The starting design is a helical minibinder of 66 residues, directed against a bacterial CULT domain-containing protein.

Starting design: QSSKEIEMEFIEKIMYAQFTNPTIEEVKELIEEAKKVEDEEIREEGLRILEFMLKALEEREALANQ

Target: MDVSACFRESDFPAQGPVLEDMDSSELDESGRSALLCRTCGQPVTHLRDRIAVGGKHVHALFNPSGILFEVGCFGQAPGCRFEGEFTHAFTWFAGYAWRFAMCRRCAAHLGWEYRGADGGFAGLIMAELRESQS

Predicted starting complex, target first:
């Protein structure tokens, strides 16, 4: 029945993650710190758009082989095209429905748009992004 | 392999696939595995998600070949 109860989430609290803005002292002051699609260079988001979800900006996920995958949480991701219907099925963030986030230019899969009771965010696969050169 | 084991393996694989940027062939394999899942809600929602991923990957490949 509730497929979200069967998925593995090493970082989620029991009541689901809470969205939090980053502390102003943690904001990157550089205008050159855009995060780009690694495949095509499309500006996707910015270090200034980082937020914390469940108290963390970056959520570490491990596959069965122990390989680390990191999802970064952002308040907006204007370089993404969000596609499809929202679903709670198989969500990495308990209490949040998701749909796909694709690079607006090259259609690479960059992560997901999440929507919950406390608002929404973009969860982006950090390995699919690169920082702009300064 | 029991029905519950098949279901749990599928759930783990589809959750892992969400962030690993799988190939078209890997997604097609997962679609066939979804068909073995007896729970209708898990199977149908899993298929919907996997078919959307497949369409998106095929679109991306078509753009790269233009």
């Amino acid at each position: 029945m509730d497929v979200s109860a069967c998925f593995r989430e090493s970082d989620f609290p029991a009541q689901g993650p809470v969205l939090e803005d980053m502390d102003s002292s943690e904001l990157d002051e550089s205008g050159r710190s855009a995060l780009l699609c690694r495949t095509c260079g499309q500006p996707v988001t910015h270090l200034r758009d980082r937020i914390a979800v469940g108290g963390k900006h970056v959520h570490a996920l491990f596959n069965p082989s122990g390989i680390l995958f990191e999802v970064g949480c952002f308040g907006q991701a204007p370089g993404c095209r969000f596609e499809g219907e929202f679903t709670h099925a198989f969500t990495w963030f308990a209490g949040y429905a998701w749909r796909f986030a694709m690079c607006r230019r090259c259609a690479a899969h960059l992560g997901w748009e999440y929507r919950g009771a406390d608002g929404g965010f973009a969860g982006l696969i950090m390995a699919e992004l690169r920082e702009s050169q300064s | 392999q029991s029905s519950k084991e098949i279901e749990m393996e599928f759930i783990e694989k589809i959750m892992y696939a969400q962030f690993t940027n799988p190939t078209i062939e890997e997604v097609k394999e997962l679609i066939e595995e979804a068909k073995k899942v007896e729970d209708e809600e898990i199977r149908e929602e899993g298929l919907r998600i996997l078919e959307f991923m497949l369409k998106a990957l095929e679109e991306r490949e078509a753009l790269a070949n233009q």

The binder sits on the target through its first and third helices. Helix 1 sets Met15 and Phe19 among aromatic target residues, including Phe69, Trp92 and Trp112, while helix 3 lays Ile49, Phe52 and Met53 against target Phe100. All structures and outcomes here are computational predictions, not laboratory measurements. Each variant is built on, and compared with, the best design so far, called the incumbent.

## Variant 1

The replacements p.Asp39Ile and p.Arg60Val alter a loop residue without steady target contact and a helix 3 arginine resting against target Ala108. The prediction is essentially unchanged, and the starting design stays. Ile39 finds no partner, while Val60 meets target Ala107, apparently an even trade.

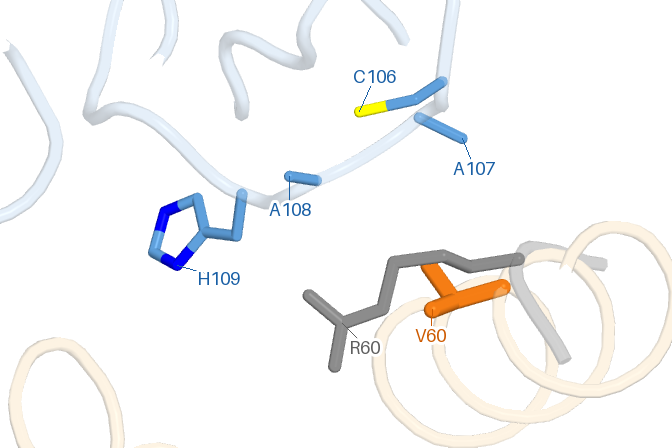
The replacement p.Arg60Val, with the old side chain gray, the new one orange, and target Cys106, Ala107, Ala108 and His109 blue. Only one of the repeated predictions is pictured each time, with dashes for its possible hydrogen bonds; some don't hold up in repeat predictions, and the text doesn't count them.

## Variant 2

In helix 1, p.Ile14Phe changes a residue lying against target Phe90. This variant comes out ahead in the prediction and becomes the incumbent. Phe14 keeps the same partner, which may prefer another aromatic ring, and binder Asn21 gains a hydrogen bond to target Glu128.

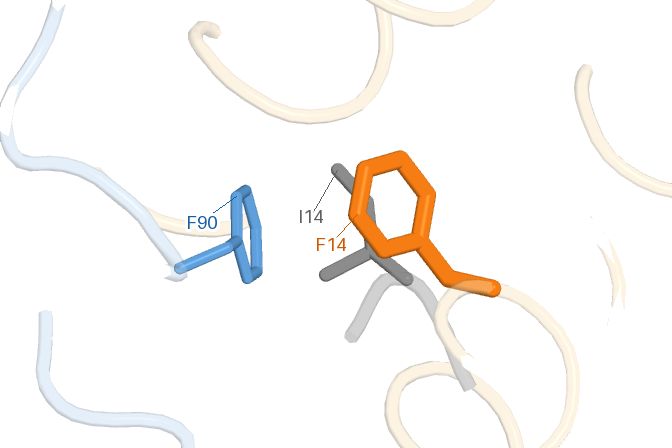
The replacement p.Ile14Phe beside target Phe90.

## Variant 3

Here p.Phe19Leu accompanies p.Arg60Trp. Phe19 nestles among target Leu61, Phe69, Val71, Trp112 and Ile125; Arg60 touches target Ala107 and Ala108 and hydrogen-bonds to Thr39. The pair comes out behind. Leu19 gains target Trp92 but loses Leu61, Val71 and Ile125, suggesting an underfilled pocket, although Trp60, which only grazes the target, may also contribute.

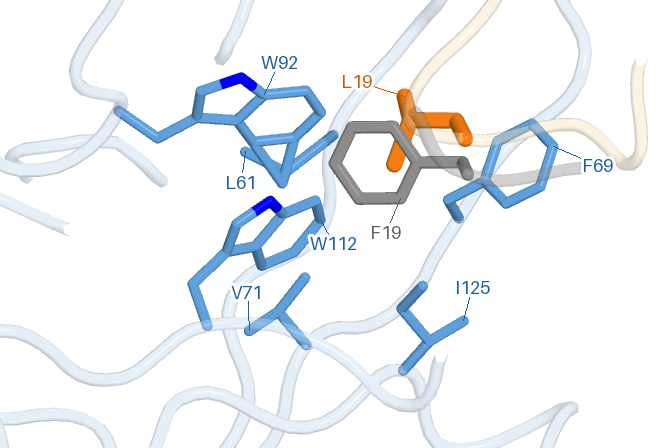
The replacement p.Phe19Leu among target Leu61, Phe69, Val71, Trp92, Trp112 and Ile125.

## Variant 4

With p.Gly46Trp, a helix 3 glycine that just brushes target Phe90 acquires a large side chain. The prediction puts it behind. Trp46 lies against that ring, but binder Asn21 and Ile42 lose target Glu128 and Met1, respectively, so the bulk may shift the binder.

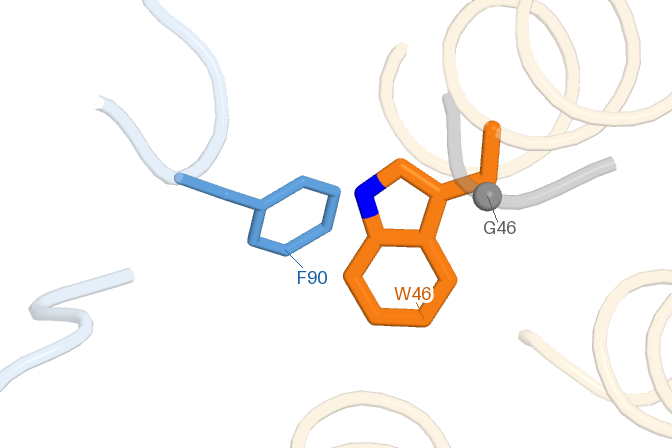
The replacement p.Gly46Trp next to target Phe90.

## Variant 5

The replacement p.Glu26Asp shortens a helix 2 residue with no lasting target contact. It comes out level and is not retained. Asp26 also stays clear of the target, which probably explains the indifference.

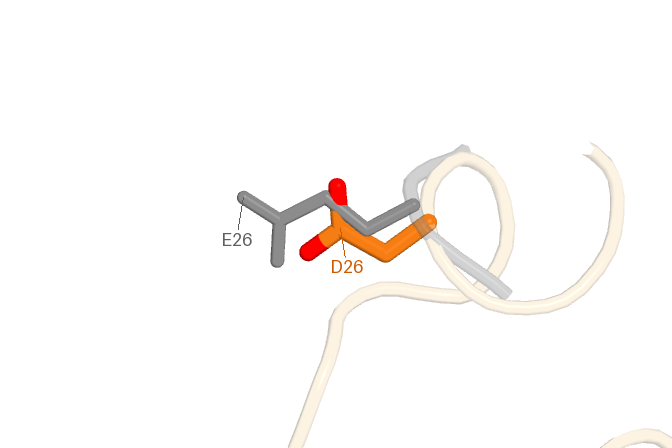
The replacement p.Glu26Asp, with no target residue near enough to draw.

## Variant 6

On its own, p.Arg60Ile removes the arginine that reaches target Thr39, Ala107 and Ala108. The variant falls behind. Ile60 retains only target Ala107. Losing the hydrogen bond to target Thr39 may matter, since valine was tolerated in the starting design, which lacked that bond.

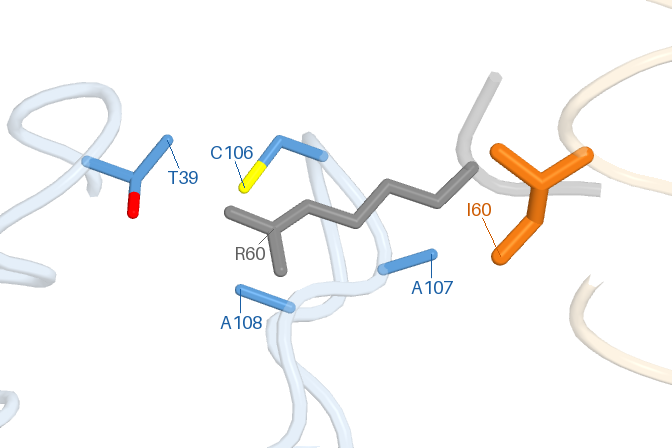
The replacement p.Arg60Ile near target Thr39, Cys106, Ala107 and Ala108.

## Variant 7

The replacements p.Gln18Met and p.Ala56Phe affect a helix 1 glutamine whose backbone hydrogen-bonds to target His109 and a helix 3 alanine skimming target Met102. Together they come out ahead and are carried forward. Met18 keeps the bond and contacts target Trp92, Trp98, Phe100 and Trp112, while Phe56 meets target Glu83 and Met102. Either could help by burying nonpolar surface.

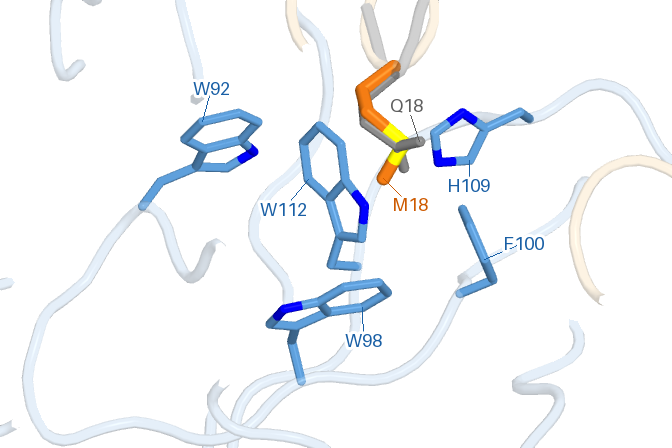
The replacement p.Gln18Met among target Trp92, Trp98, Phe100, His109 and Trp112.

## Variant 8

This variant combines p.Asn21Phe and p.Phe56Lys. Asn21, in a loop, touches target His109 and hydrogen-bonds to its backbone; Phe56 covers target Glu83 and Met102. The result lands far behind. Phe21 keeps the contact without the bond, and Lys56 forms a salt bridge to target Glu83 but leaves Met102. The charge pair apparently cannot repay these losses.

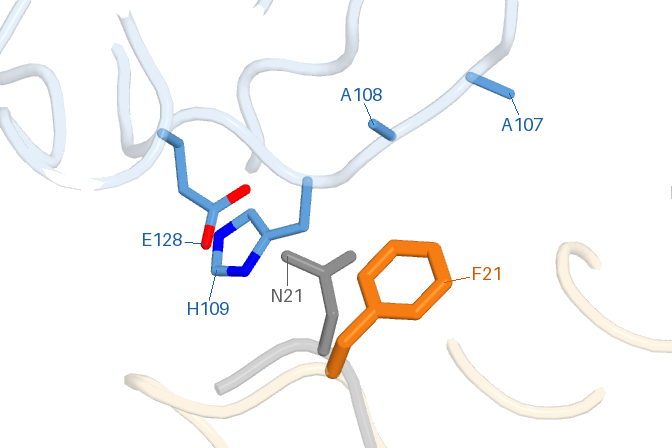
The replacement p.Asn21Phe beside target Ala107, Ala108, His109 and Glu128.

## Variant 9

In helix 3, p.Ile49Trp changes a residue seated on target Phe90, Trp98 and Phe100, and p.Arg60Met one touching target Ala107. The prediction places the pair far behind. No reliable pose emerges, so crowding by tryptophan is only a conjecture.

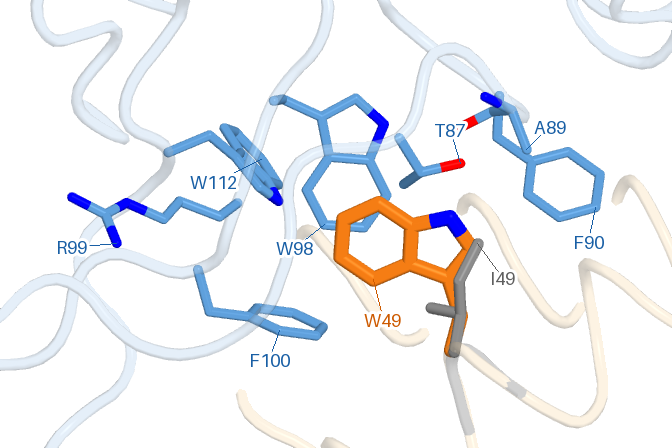
The replacement p.Ile49Trp, laid onto the earlier design's pose, with target residues including Phe90, Trp98 and Phe100.

## Variant 10

Here p.Asp39Asn joins p.Phe56Leu. In the incumbent, Asp39 forms a salt bridge with target Arg8, and Phe56 rests on target Glu83 and Met102. The variant comes out ahead, and both replacements are kept. Asn39 has no steady partner, whereas Leu56 adds target Phe100 to the earlier contacts. Leucine may fit more snugly, though its effect is not isolated.

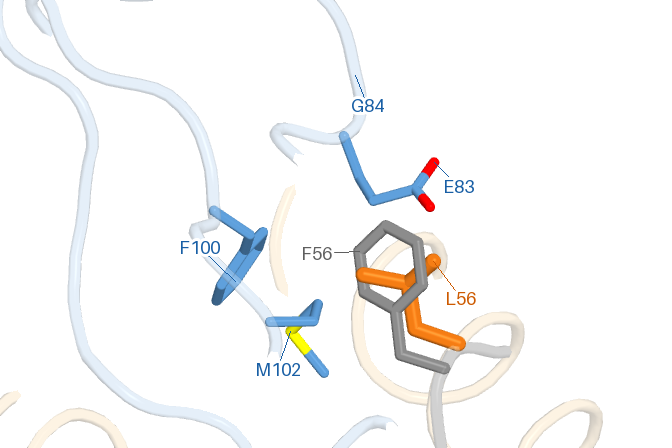
The replacement p.Phe56Leu against target Glu83, Gly84, Phe100 and Met102.

## Variant 11

The replacements are p.Phe52Tyr and p.Arg60Glu. Phe52 lies on target Glu83, Gly84 and Phe100; Arg60 touches target Ala107 and Ala108, hydrogen-bonding to the former's backbone. This combination comes out far behind. Tyr52 bonds to the backbone of target Gly84 but leaves Glu83, and Glu60 merely touches target Ala107. Accommodating the hydroxyl or losing the arginine could be costly.

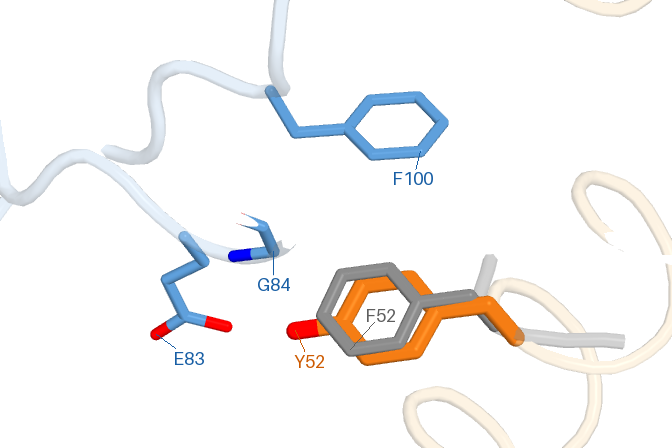
The replacement p.Phe52Tyr beside target Glu83, Gly84 and Phe100.

## Variant 12

In this pair, p.Glu12Ala trims a helix 1 residue touching target Pro64, and p.Leu56Phe enlarges one contacting target Glu83, Phe100 and Met102. The variant falls far behind. Ala12 loses contact, while Phe56 meets only target Met102 and Ala107. Poorer packing at either site is a plausible cause.

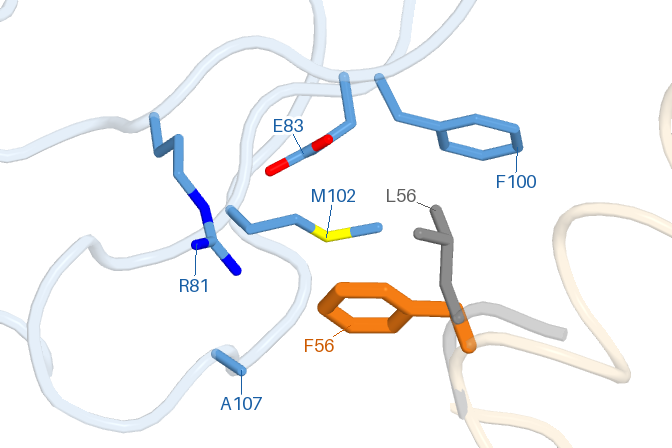
The replacement p.Leu56Phe near target Arg81, Glu83, Phe100, Met102 and Ala107.

## Variant 13

The replacements p.Phe19Ile and p.Arg60Met alter the ring in the pocket around target Phe69 and the arginine bonded to target Ala107. They come out far behind in the prediction. Like leucine, Ile19 misses target Leu61, Val71 and Ile125, again suggesting insufficient reach. Met60 loses the hydrogen bond, and binder Asn21 releases target His109.

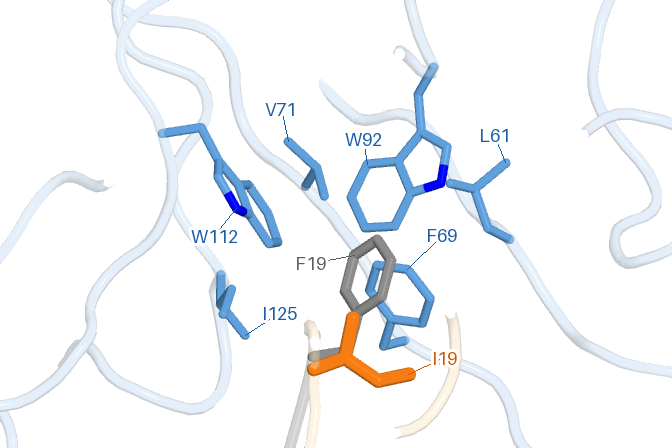
The replacement p.Phe19Ile among target Leu61, Phe69, Val71, Trp92, Trp112 and Ile125.

## Variant 14

Here p.Glu12Met and p.Met53Ile change residues touching target Pro64 and Phe100, respectively. The prediction leaves this variant far behind. Met12 only grazes target Phe7, Ile53 keeps its partner, and binder Met18 and Asn21 lose their bonds to target His109. The local contacts do not readily explain so large a drop.

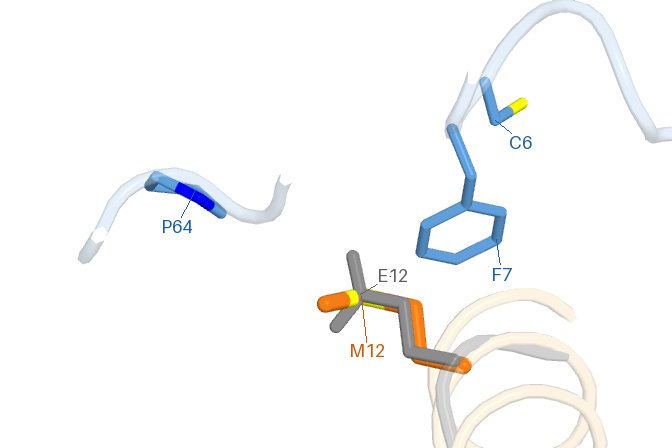
The replacement p.Glu12Met near target Cys6, Phe7 and Pro64.

## Variant 15

The adjacent replacements p.Glu45Trp and p.Gly46Asp affect a glutamate against target Ala89 and the glycine near target Phe90. The variant ends up far behind. Its placement is too uncertain to assign contacts, though added bulk and charge may suit this close, nonpolar approach poorly.

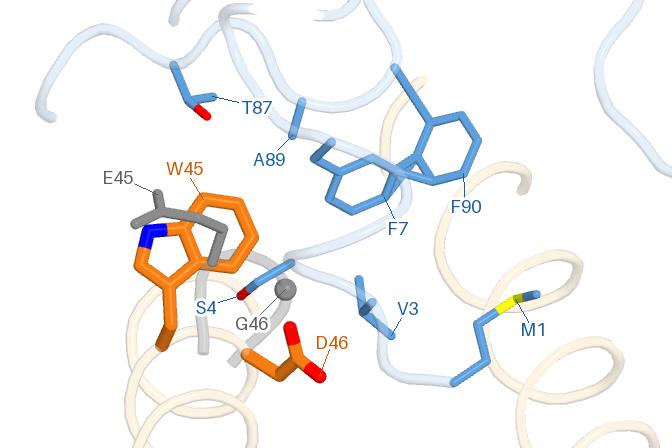
The replacements p.Glu45Trp and p.Gly46Asp, with target residues including Thr87, Ala89 and Phe90.

## Variant 16

This variant pairs p.Met18Gln with p.Phe19Thr. Met18 contacts target Phe100, Trp112 and His109, and Phe19 fills the neighboring pocket. It comes out far behind. Gln18 retains only target Phe100, and Thr19 only target Phe69, consistent with polar side chains covering this hydrophobic surface poorly.

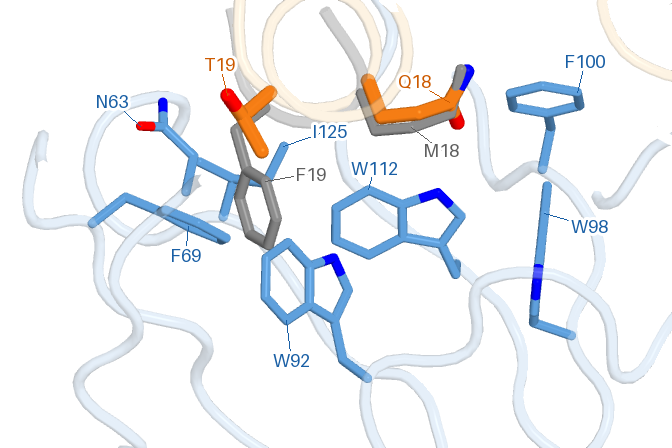
The replacements p.Phe19Thr and p.Met18Gln, with target residues including Phe69, Phe100 and Trp112.

## Variant 17

The replacements p.Phe14Ile and p.Met18Gln restore starting residues where Phe14 meets target Phe90 and Met18 meets target Phe100, Trp112 and His109. The prediction puts the reversion far behind. Ile14 keeps its partner, while Gln18 touches target Trp98 and Trp112 and bonds to the Phe90 backbone. Binder Asn21 loses its hydrogen bonds, suggesting that the helix sits differently.

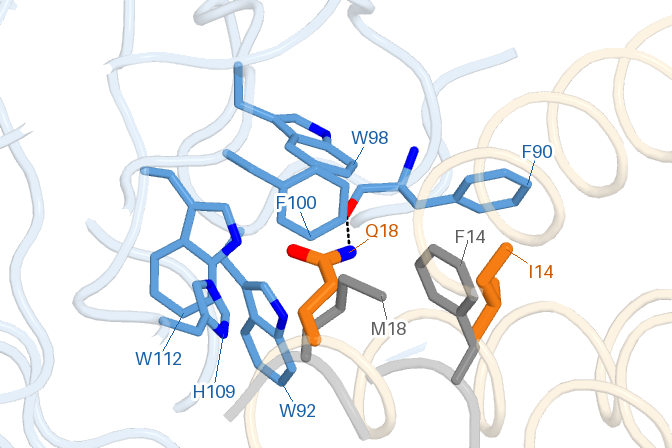
The replacements p.Met18Gln and p.Phe14Ile, with target residues including Phe90, Trp98, Phe100 and Trp112.

## Variant 18

With p.Phe10Tyr, a helix 1 ring in slight contact with target Phe90 gains a hydroxyl. The variant comes out behind. Tyr10 has no steady partner, and binder Asn21 and Arg60 lose some contacts, so the effect may be indirect.

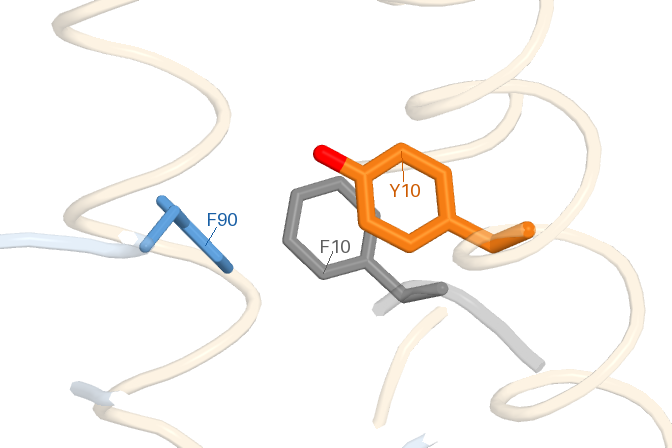
The replacement p.Phe10Tyr near target Phe90.

## What the predictions favor

The best design overall is variant 10, which carries p.Ile14Phe, p.Gln18Met, p.Asp39Asn and p.Ala56Leu. It comes out far ahead of the starting design, with a confidently predicted interface.

Final design: QSSKEIEMEFIEKFMYAMFTNPTIEEVKELIEEAKKVENEEIREEGLRILEFMLKLLEEREALANQ

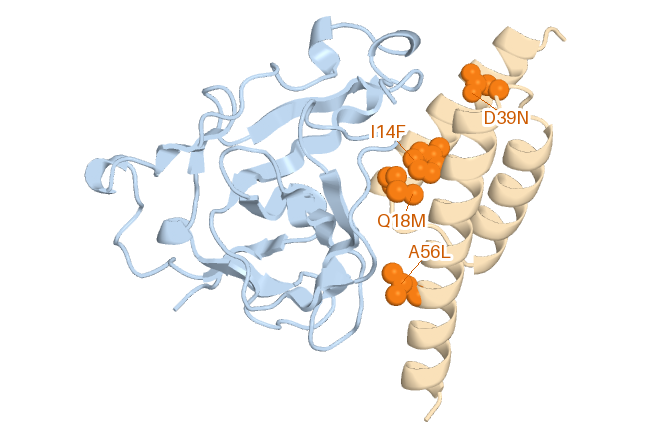
The final complex, with the target pale blue, the binder pale orange, and side chains that differ from the start as orange spheres.

The predictions favor a binder that covers the target's aromatic surface with closely fitted nonpolar side chains. On helix 1, that means phenylalanine at position 14 against target Phe90, methionine at 18 against target Phe100 and Trp112, and phenylalanine at 19 reaching target Leu61, Val71 and Ile125. On helix 3, Ile49, Phe52, Met53 and Leu56 gather around target Phe100. Hydrogen bonds flank this core, from binder Asn21 to target His109 and Glu128 and from binder Arg60 to target Ala107.

The predictions disfavor smaller residues at binder position 19, glutamine at 18, tyrosine at 10, bulk at 46 or 49, lysine at 56, and the loss of Glu12 or, usually, Arg60. Many of these preferences rest on paired replacements and remain tentative; among the retained changes, only p.Ile14Phe shows its predicted benefit in isolation.